Review of a minibinder against an Spx/MgsR family protein

The target was an Spx/MgsR family RNA polymerase-binding regulatory protein from Calditrichota.

Target sequence: MVNHGIFSYLDGDKTMLRLYGIPNCDTIRKTKKLLDRHGIPFQFIDVRATPLSPGKLKEISDRLGLMKLINTRGRTYRDLGIKEKSLSDDQLLDILQQNQAMIKRPLLENNNNYFIGYDEQGLLDFARLV

Starting binder sequence: QSPGFELLFQAAKALMEEAEDQEEKQAVINNWQDAHEEIKAAGAEKDEPFVRRVIRKMRRRFRRFRRRLRRRRQ

Predicted structure:
Amino acid sequence: MVNHGIFSYLDGDKTMLRLYGIPNCDTIRKTKKLLDRHGIPFQFIDVRATPLSPGKLKEISDRLGLMKLINTRGRTYRDLGIKEKSLSDDQLLDILQQNQAMIKRPLLENNNNYFIGYDEQGLLDFARLV
Amino acid sequence: QSPGFELLFQAAKALMEEAEDQEEKQAVINNWQDAHEEIKAAGAEKDEPFVRRVIRKMRRRFRRFRRRLRRRRQ
């Protein structure tokens, strides 16, 4: 079997794993350490500094499911009172667009495919899978 | 990694080779993540019969999705 990880590495920026999140988040720190420990190159994208465009966010939401994308356990979600509101998907997307720290972490992208949430083996396998 | 998760990974990799576009590939990834979480939640990563049942469900779910998607595009 060919070494798919080597192909991704040699293909440069087209196969670079992207990690989306907030730089001072403990989960993001754990994810970076995990990827570094396993020699997996990645580009970190700080969503506060470089927010996802509305089109990109819509695409990710369509691929993963909107509710998988939202961190419902965080302070921002509670402070906005979203659980008590009967919001449409479009309203939720707009709120998420304006509050991108509410995006569940980590969010990984590789070859236009997405994986979300912290699971050590899941993250490593996703990096190899795509 | 455990033999169960490696078996699941190889099954998902084979399905990725069957996928023809990004919509199908993402469906493989989503179904694989659900399968991984099911095995982990059950603590069954060393229970090969359990893992193989989860893999069969993952394959059926993907192939059913793929048939519906391709039929809609015709």
């Amino acid at each position: 079997m060919v070494n798919h990880g080597i192909f991704s590495y040699l293909d440069g920026d087209k196969t670079m794993l992207r990690l989306y999140g907030i730089p001072n988040c403990d989960t993001i720190r754990k994810t970076k350490k995990l990827l570094d420990r396993h020699g997996i190159p990645f580009q970190f994208i700080d969503v506060r500094a470089t927010p996802l465009s509305p089109g990109k966010l819509k695409e990710i939401s369509d691929r993963l499911g909107l509710m998988k994308l939202i961190n419902t356990r965080g302070r921002t979600y509670r402070d906005l009172g979203i659980k008590e509101k009967s919001l449409s998907d479009d309203q939720l997307l707009d709120i998420l667009q304006q509050n991108q720290a509410m995006i569940k972490r980590p969010l990984l992208e590789n070859n236009n495919n997405y994986f979300i949430g912290y699971d050590e083996q899941g993250l490593l396998d996703f990096a190899r899978l795509v | 990694q455990s033999p169960g998760f490696e078996l699941l990974f190889q099954a998902a990799k084979a399905l990725m080779e069957e996928a023809e576009d990004q919509e199908e590939k993402q469906a493989v990834i989503n179904n694989w993540q659900d399968a991984h979480e099911e095995i982990k939640a059950a603590g069954a990563e060393k229970d090969e019969p359990f893992v193989r049942r989860v893999i069969r469900k993952m394959r059926r779910r993907f192939r059913r999705f793929r048939r519906r998607l391709r039929r809609r595009r015709q």

Every structure and binding outcome described here was predicted by computation rather than measured.

Design 1. With Q1L, predicted affinity fell, and the starting binder remained the incumbent. Gln1, in the binder's N-terminal loop, had rested against target Gln121 and hydrogen-bonded to it. Leucine kept the contact but lost the bond, suggesting that a polar side chain suited this polar neighbour better.

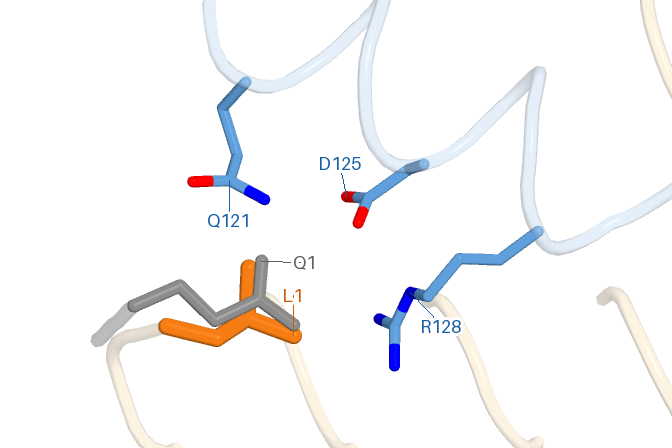
Q1L near target Gln121, Asp125 and Arg128, with the old side chain in gray, the new one in orange and target residues in blue. Dashes in these pictures mark polar contacts in a single prediction; only those that persist from model to model count as bonds in the text.

Design 2. F9V scored about level with the incumbent and was not kept. In the binder's first helix, Phe9 had lain across target Asp125, Arg128 and Leu129, whereas valine reached only Asp125. Binder Lys13 also came close to the similarly charged target Arg128. The ring's broader coverage apparently counted for little.

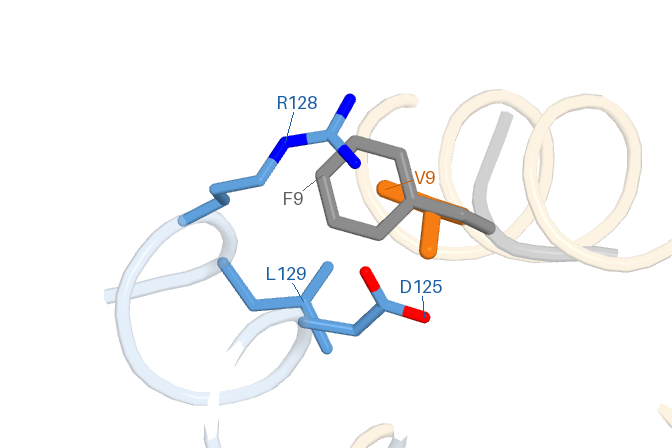
F9V with target Asp125, Arg128 and Leu129.

Design 3. E17Y and I29Q together were expected to give a much weaker binder. Binder Glu17 had made no lasting target contact, while Ile29, in the second helix, had sat against target Asn113, Phe126 and Val130. The new design could not be placed reliably on the target. A polar amide on that largely hydrophobic patch was a plausible cause, but the substitutions were not separated.

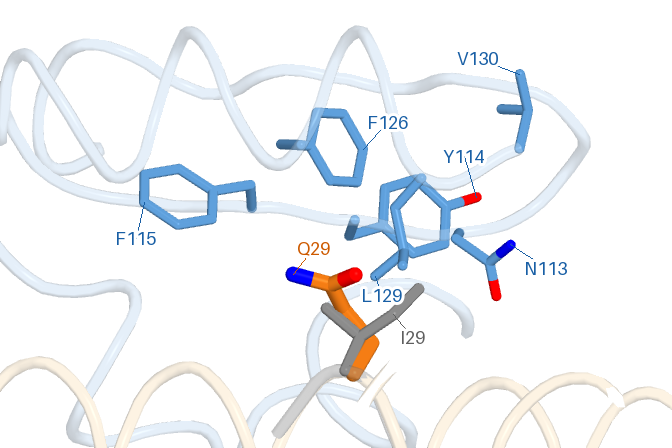
I29Q and the target surface around Asn113, Phe126 and Val130.

Design 4. The pair Q1L and E6N scored below the incumbent. Binder Leu1 only grazed target Gln121, without the original hydrogen bond. In the first helix, Glu6 had formed a salt bridge with target Arg128, but the shorter, neutral asparagine found no steady partner. Since Q1L had been unfavorable alone, the cost of losing the bridge remained uncertain.

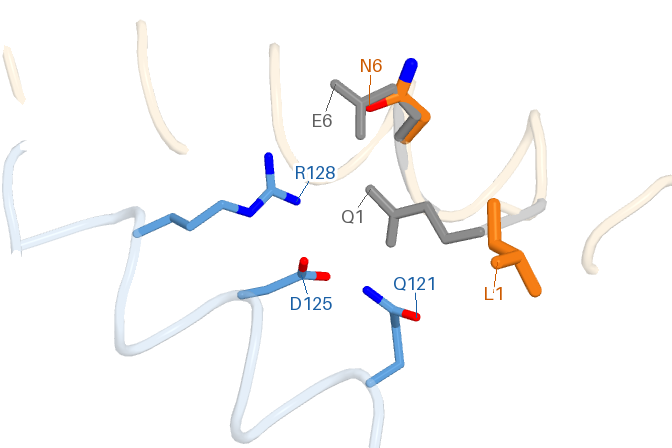
Q1L and E6N beside target Gln121, Asp125 and Arg128.

Design 5. With W32L, predicted affinity rose, and this design became the incumbent. Trp32, in the binder's second helix, had covered target Phe115, Gly122, Asp125, Phe126 and Leu129, while leucine merely brushed Asp125 and Leu129. Binder His36 switched its hydrogen bond from target Asp119 to Asp125, and the backbone of binder Gln22 gained one to target Asn113. Reduced packing did not itself explain the gain, though the smaller side chain may have let the helix settle more favorably.

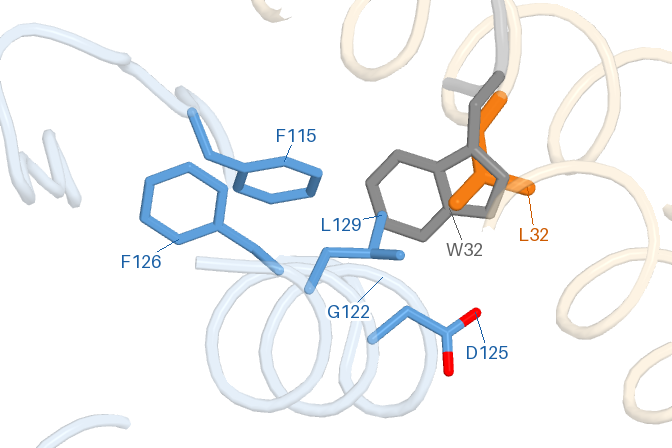
W32L facing target Phe115, Gly122, Asp125, Phe126 and Leu129.

Design 6. H36R scored above the incumbent and was carried forward with W32L. His36, in the binder's second helix, had touched target Gln121 and hydrogen-bonded to Asp125. Arginine formed salt bridges with both Asp119 and Asp125 of the target while lying along Gln121 and Gly122. Its positive charge probably suited this acidic patch better than a mostly neutral histidine. Binder Gln1 meanwhile lost its hydrogen bond to target Gln121.

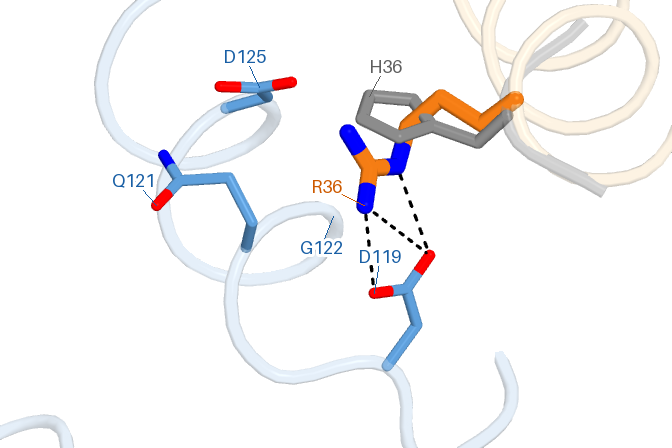
H36R among target Asp119, Gln121, Gly122 and Asp125.

Design 7. Combining F9N with Q33L lowered predicted affinity. Binder Asn9 gave up the ring's packing for a hydrogen bond to target Asp119. In the second helix, Gln33 had contacted target Phe115 and bonded to the backbone of Ile116. Leucine touched target Phe115 and Lys68 but could not supply that bond. The bridge from binder Glu6 to target Arg128 also disappeared, so no single loss could be blamed.

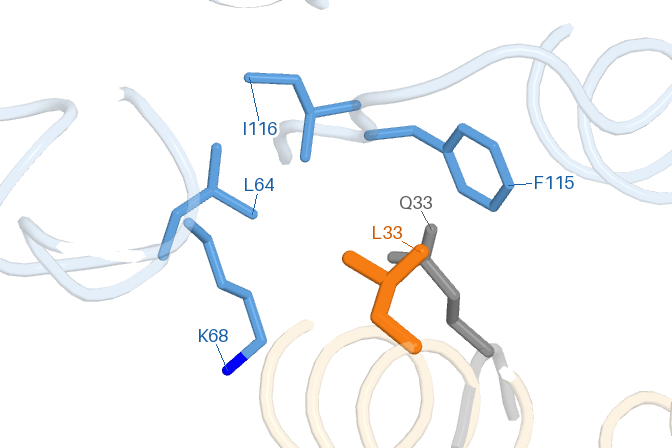
Q33L with target Leu64, Lys68, Phe115 and Ile116.

Design 8. The design carrying Q1V and K25L was expected to be a weaker binder than the incumbent. Binder Val1 still rested on target Gln121, and Leu25, in the second helix, skimmed target Asn113 as lightly as lysine had. The backbone of binder Gln22 lost its bond to Asn113, but contacts at the substituted positions offered no explanation.

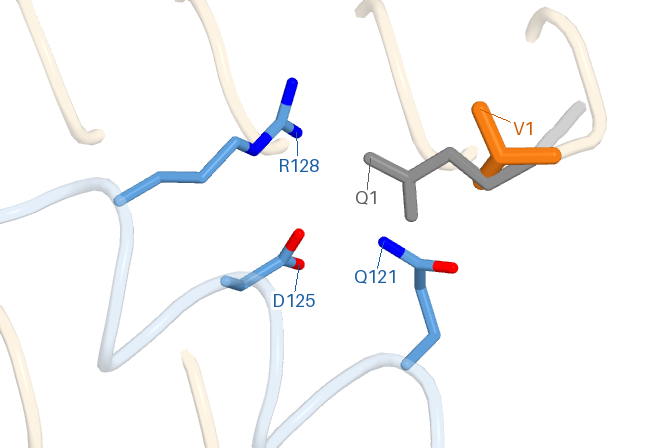
Q1V near target Gln121, Asp125 and Arg128.

Design 9. After I29E, predicted affinity fell sharply. Binder Ile29 had been seated against target Asn113 and Phe126, and glutamate retained only Phe126. Pressing a carboxylate against an aromatic surface likely stripped it of water without offering an opposite charge. This agreed with the result for the pair containing I29Q.

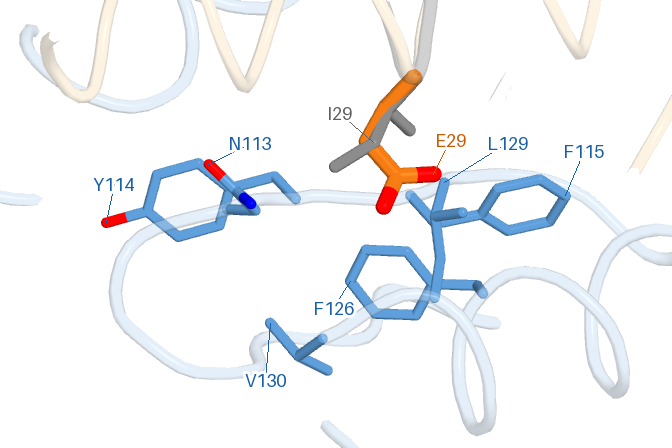
I29E opposite target Asn113, Phe126 and their neighbours.

Design 10. N30V scored below the incumbent. Asn30, in the binder's second helix, had hydrogen-bonded to the backbone of target Arg63. Valine, whose side chain cannot form such a bond, leaned on target Leu64 instead. The new hydrophobic contact seemed a poor exchange for the polar one.

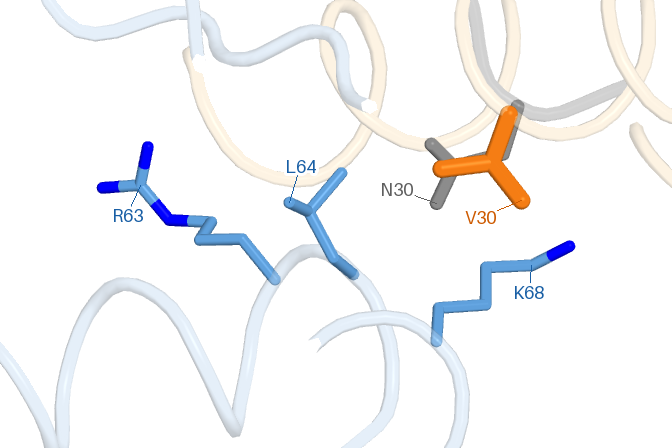
N30V beside target Arg63, Leu64 and Lys68.

Design 11. R36Y produced a large fall in predicted affinity. The binder's tyrosine stayed against target Gln121 and Gly122 and hydrogen-bonded to Asp125, but the salt bridges to Asp119 and Asp125 were gone. Filling the space and donating a hydrogen bond apparently could not replace a positive charge.

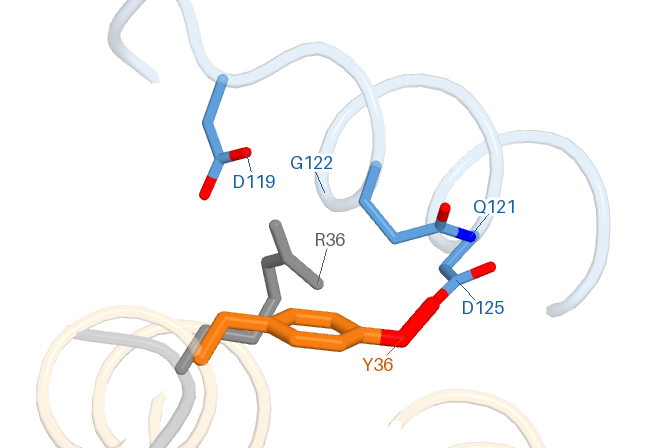
R36Y with target Asp119, Gln121, Gly122 and Asp125.

Design 12. A12L scored far below the incumbent. Ala12, in the binder's first helix, had scarcely reached target Leu129, and leucine made fuller contact with it. However, binder Glu6 lost its salt bridge to target Arg128, and the backbone of binder Gln22 lost its bond to target Asn113. The added bulk may have shifted the binder away from these partners.

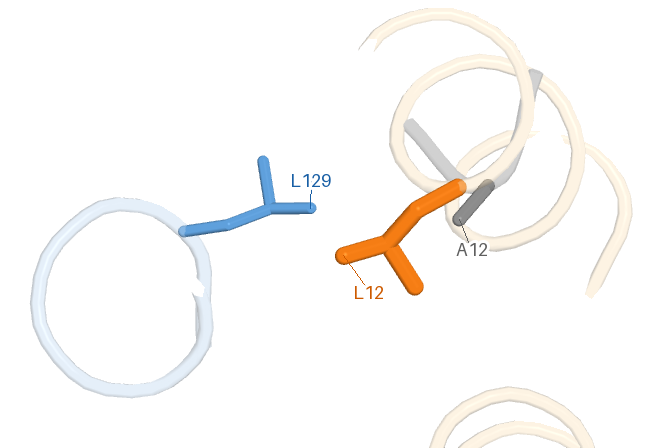
A12L next to target Leu129.

Design 13. F9L plus I29V was expected to make a weaker binder. Binder Leu9 kept target Asp125 but lost Arg128 and Leu129, and binder Lys13 again approached the positive Arg128. Val29 retained isoleucine's target partners, Asn113 and Phe126. Because similar changes with F9V had been tolerated, a looser fit at position 29 was possible, although this design did not isolate it.

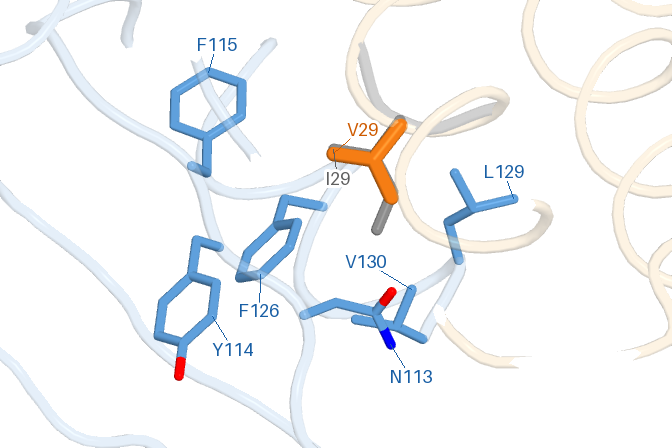
I29V and the target patch containing Asn113 and Phe126.

Design 14. R36K left predicted affinity essentially unchanged, and the incumbent kept its arginine. Lysine preserved the salt bridge to target Asp125 but not the one to Asp119. Binder Gln33 moved its hydrogen bond from the target's Ile116 backbone to Asp119. Set beside histidine and tyrosine, this suggested that charge mattered more at position 36 than arginine's particular shape.

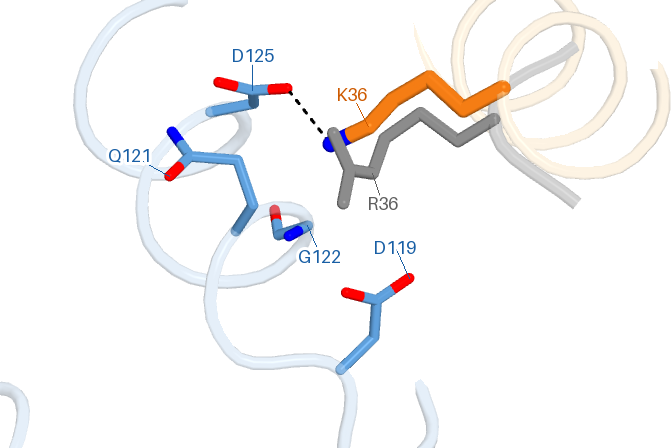
R36K facing target Asp119, Gln121, Gly122 and Asp125.

Design 15. With N30E, the design scored far below the incumbent. Glutamate lost the bond to the target's Arg63 backbone and made only glancing contact with Arg63, Leu64 and Lys68. Further along the helix, binder Gln33, Asp34 and Arg36 lost their links to target Ile116, Lys68 and Asp119, respectively. Despite the basic residues nearby, the longer, acidic side chain appeared to fit poorly, and it could not donate a hydrogen bond as asparagine can.

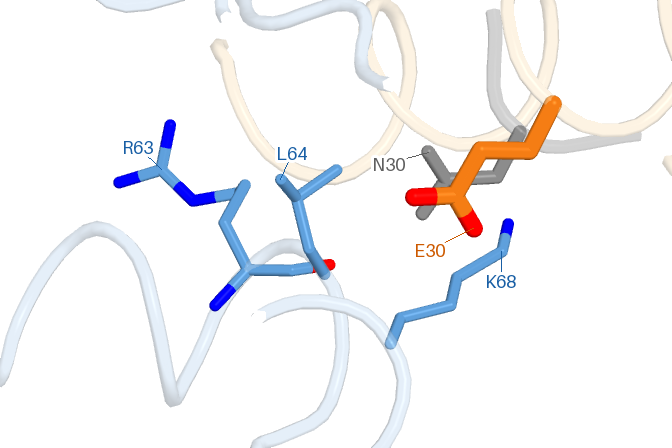
N30E near target Arg63, Leu64 and Lys68.

Design 16. E6Q together with N30L sent predicted affinity steeply down. Neutral Gln6 on the binder lost the salt bridge to target Arg128 and held no other stable contact. Leu30 lay against target Leu64 and Lys68 in place of bonding to the Arg63 backbone. That exchange resembled N30V, but either substitution could have contributed.

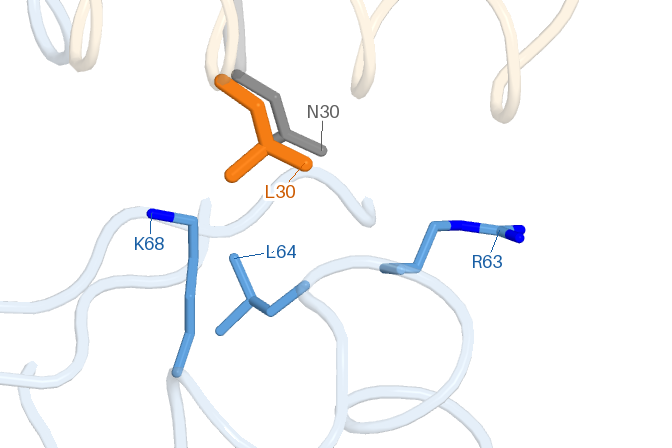
N30L with target Arg63, Leu64 and Lys68.

Design 17. N30H was expected to yield a far weaker binder. Histidine made only faint contact with target Lys68 and did not reproduce the bond to the Arg63 backbone. Binder Gln1 regained its hydrogen bond to target Gln121 without rescuing the design. Polarity alone therefore seemed insufficient at position 30, where asparagine's size and geometry probably mattered too.

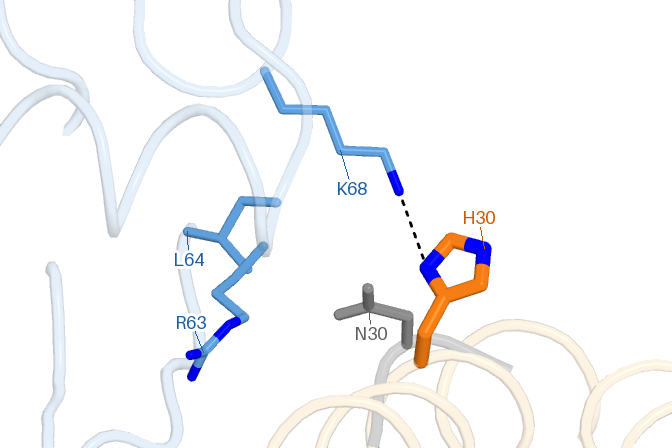
N30H opposite target Arg63, Leu64 and Lys68.

Design 18. The pair F9Y and E23D scored above the incumbent and replaced it. Binder Tyr9 covered target Asp125, Arg128 and Leu129 as phenylalanine had. In the second helix, Glu23 had hardly met target Arg63, whereas the shorter aspartate formed a salt bridge with it. That bridge was a plausible source of the gain, but neither substitution was tested alone.

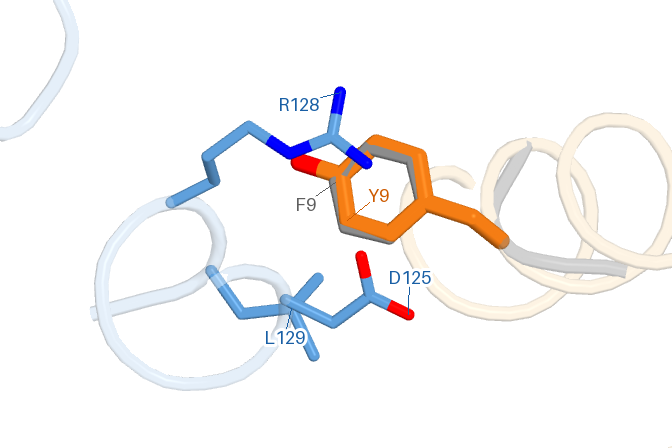
F9Y beside target Asp125, Arg128 and Leu129.

Design 18 was the best overall. It carried F9Y, E23D, W32L and H36R, and its predicted affinity was far above that of the starting binder.

Final binder sequence: QSPGFELLYQAAKALMEEAEDQDEKQAVINNLQDAREEIKAAGAEKDEPFVRRVIRKMRRRFRRFRRRLRRRRQ

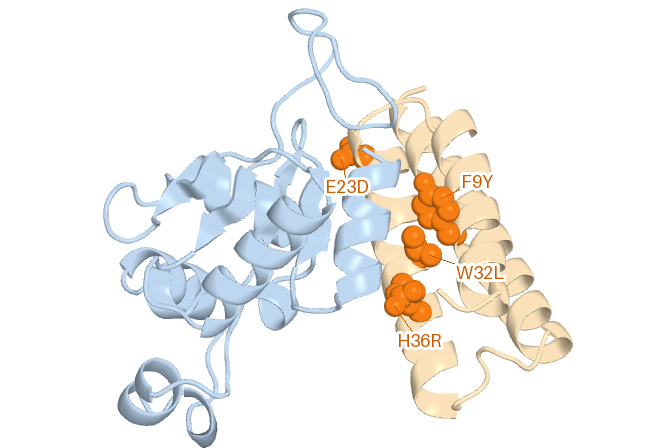
The whole final complex, with the target in pale blue, the binder in pale orange and side chains that differ from the start as orange spheres.

The predictions favored an interface carried mainly by the binder's second helix, with the clearest preferences at positions 29, 30 and 36. They favored hydrophobic isoleucine at 29 against target Phe126, asparagine at 30 to bond with the target's Arg63 backbone, and arginine or lysine at 36 facing target Asp119 and Asp125. At position 32, leucine was preferred to tryptophan even though it touched less of the target.

Other features of the best model were less directly tested. Binder Gln22, Gln26 and Gln33 hydrogen-bonded along the target segment from Asn111 to Ile116. Binder Glu6, Asp23, Asp34 and Lys40 paired with target Arg128, Arg63, Lys68 and Asp119, respectively, while binder Tyr9 and Met16 covered target Leu129. The predictions argued against a polar or charged residue at binder position 29, every replacement tried for Asn30, a neutral ring at 36, added bulk at 12 and a hydrophobic residue at 1. Overall, they favored keeping well-placed charges and hydrogen bonds to the target's backbone over trading them for more hydrophobic contact.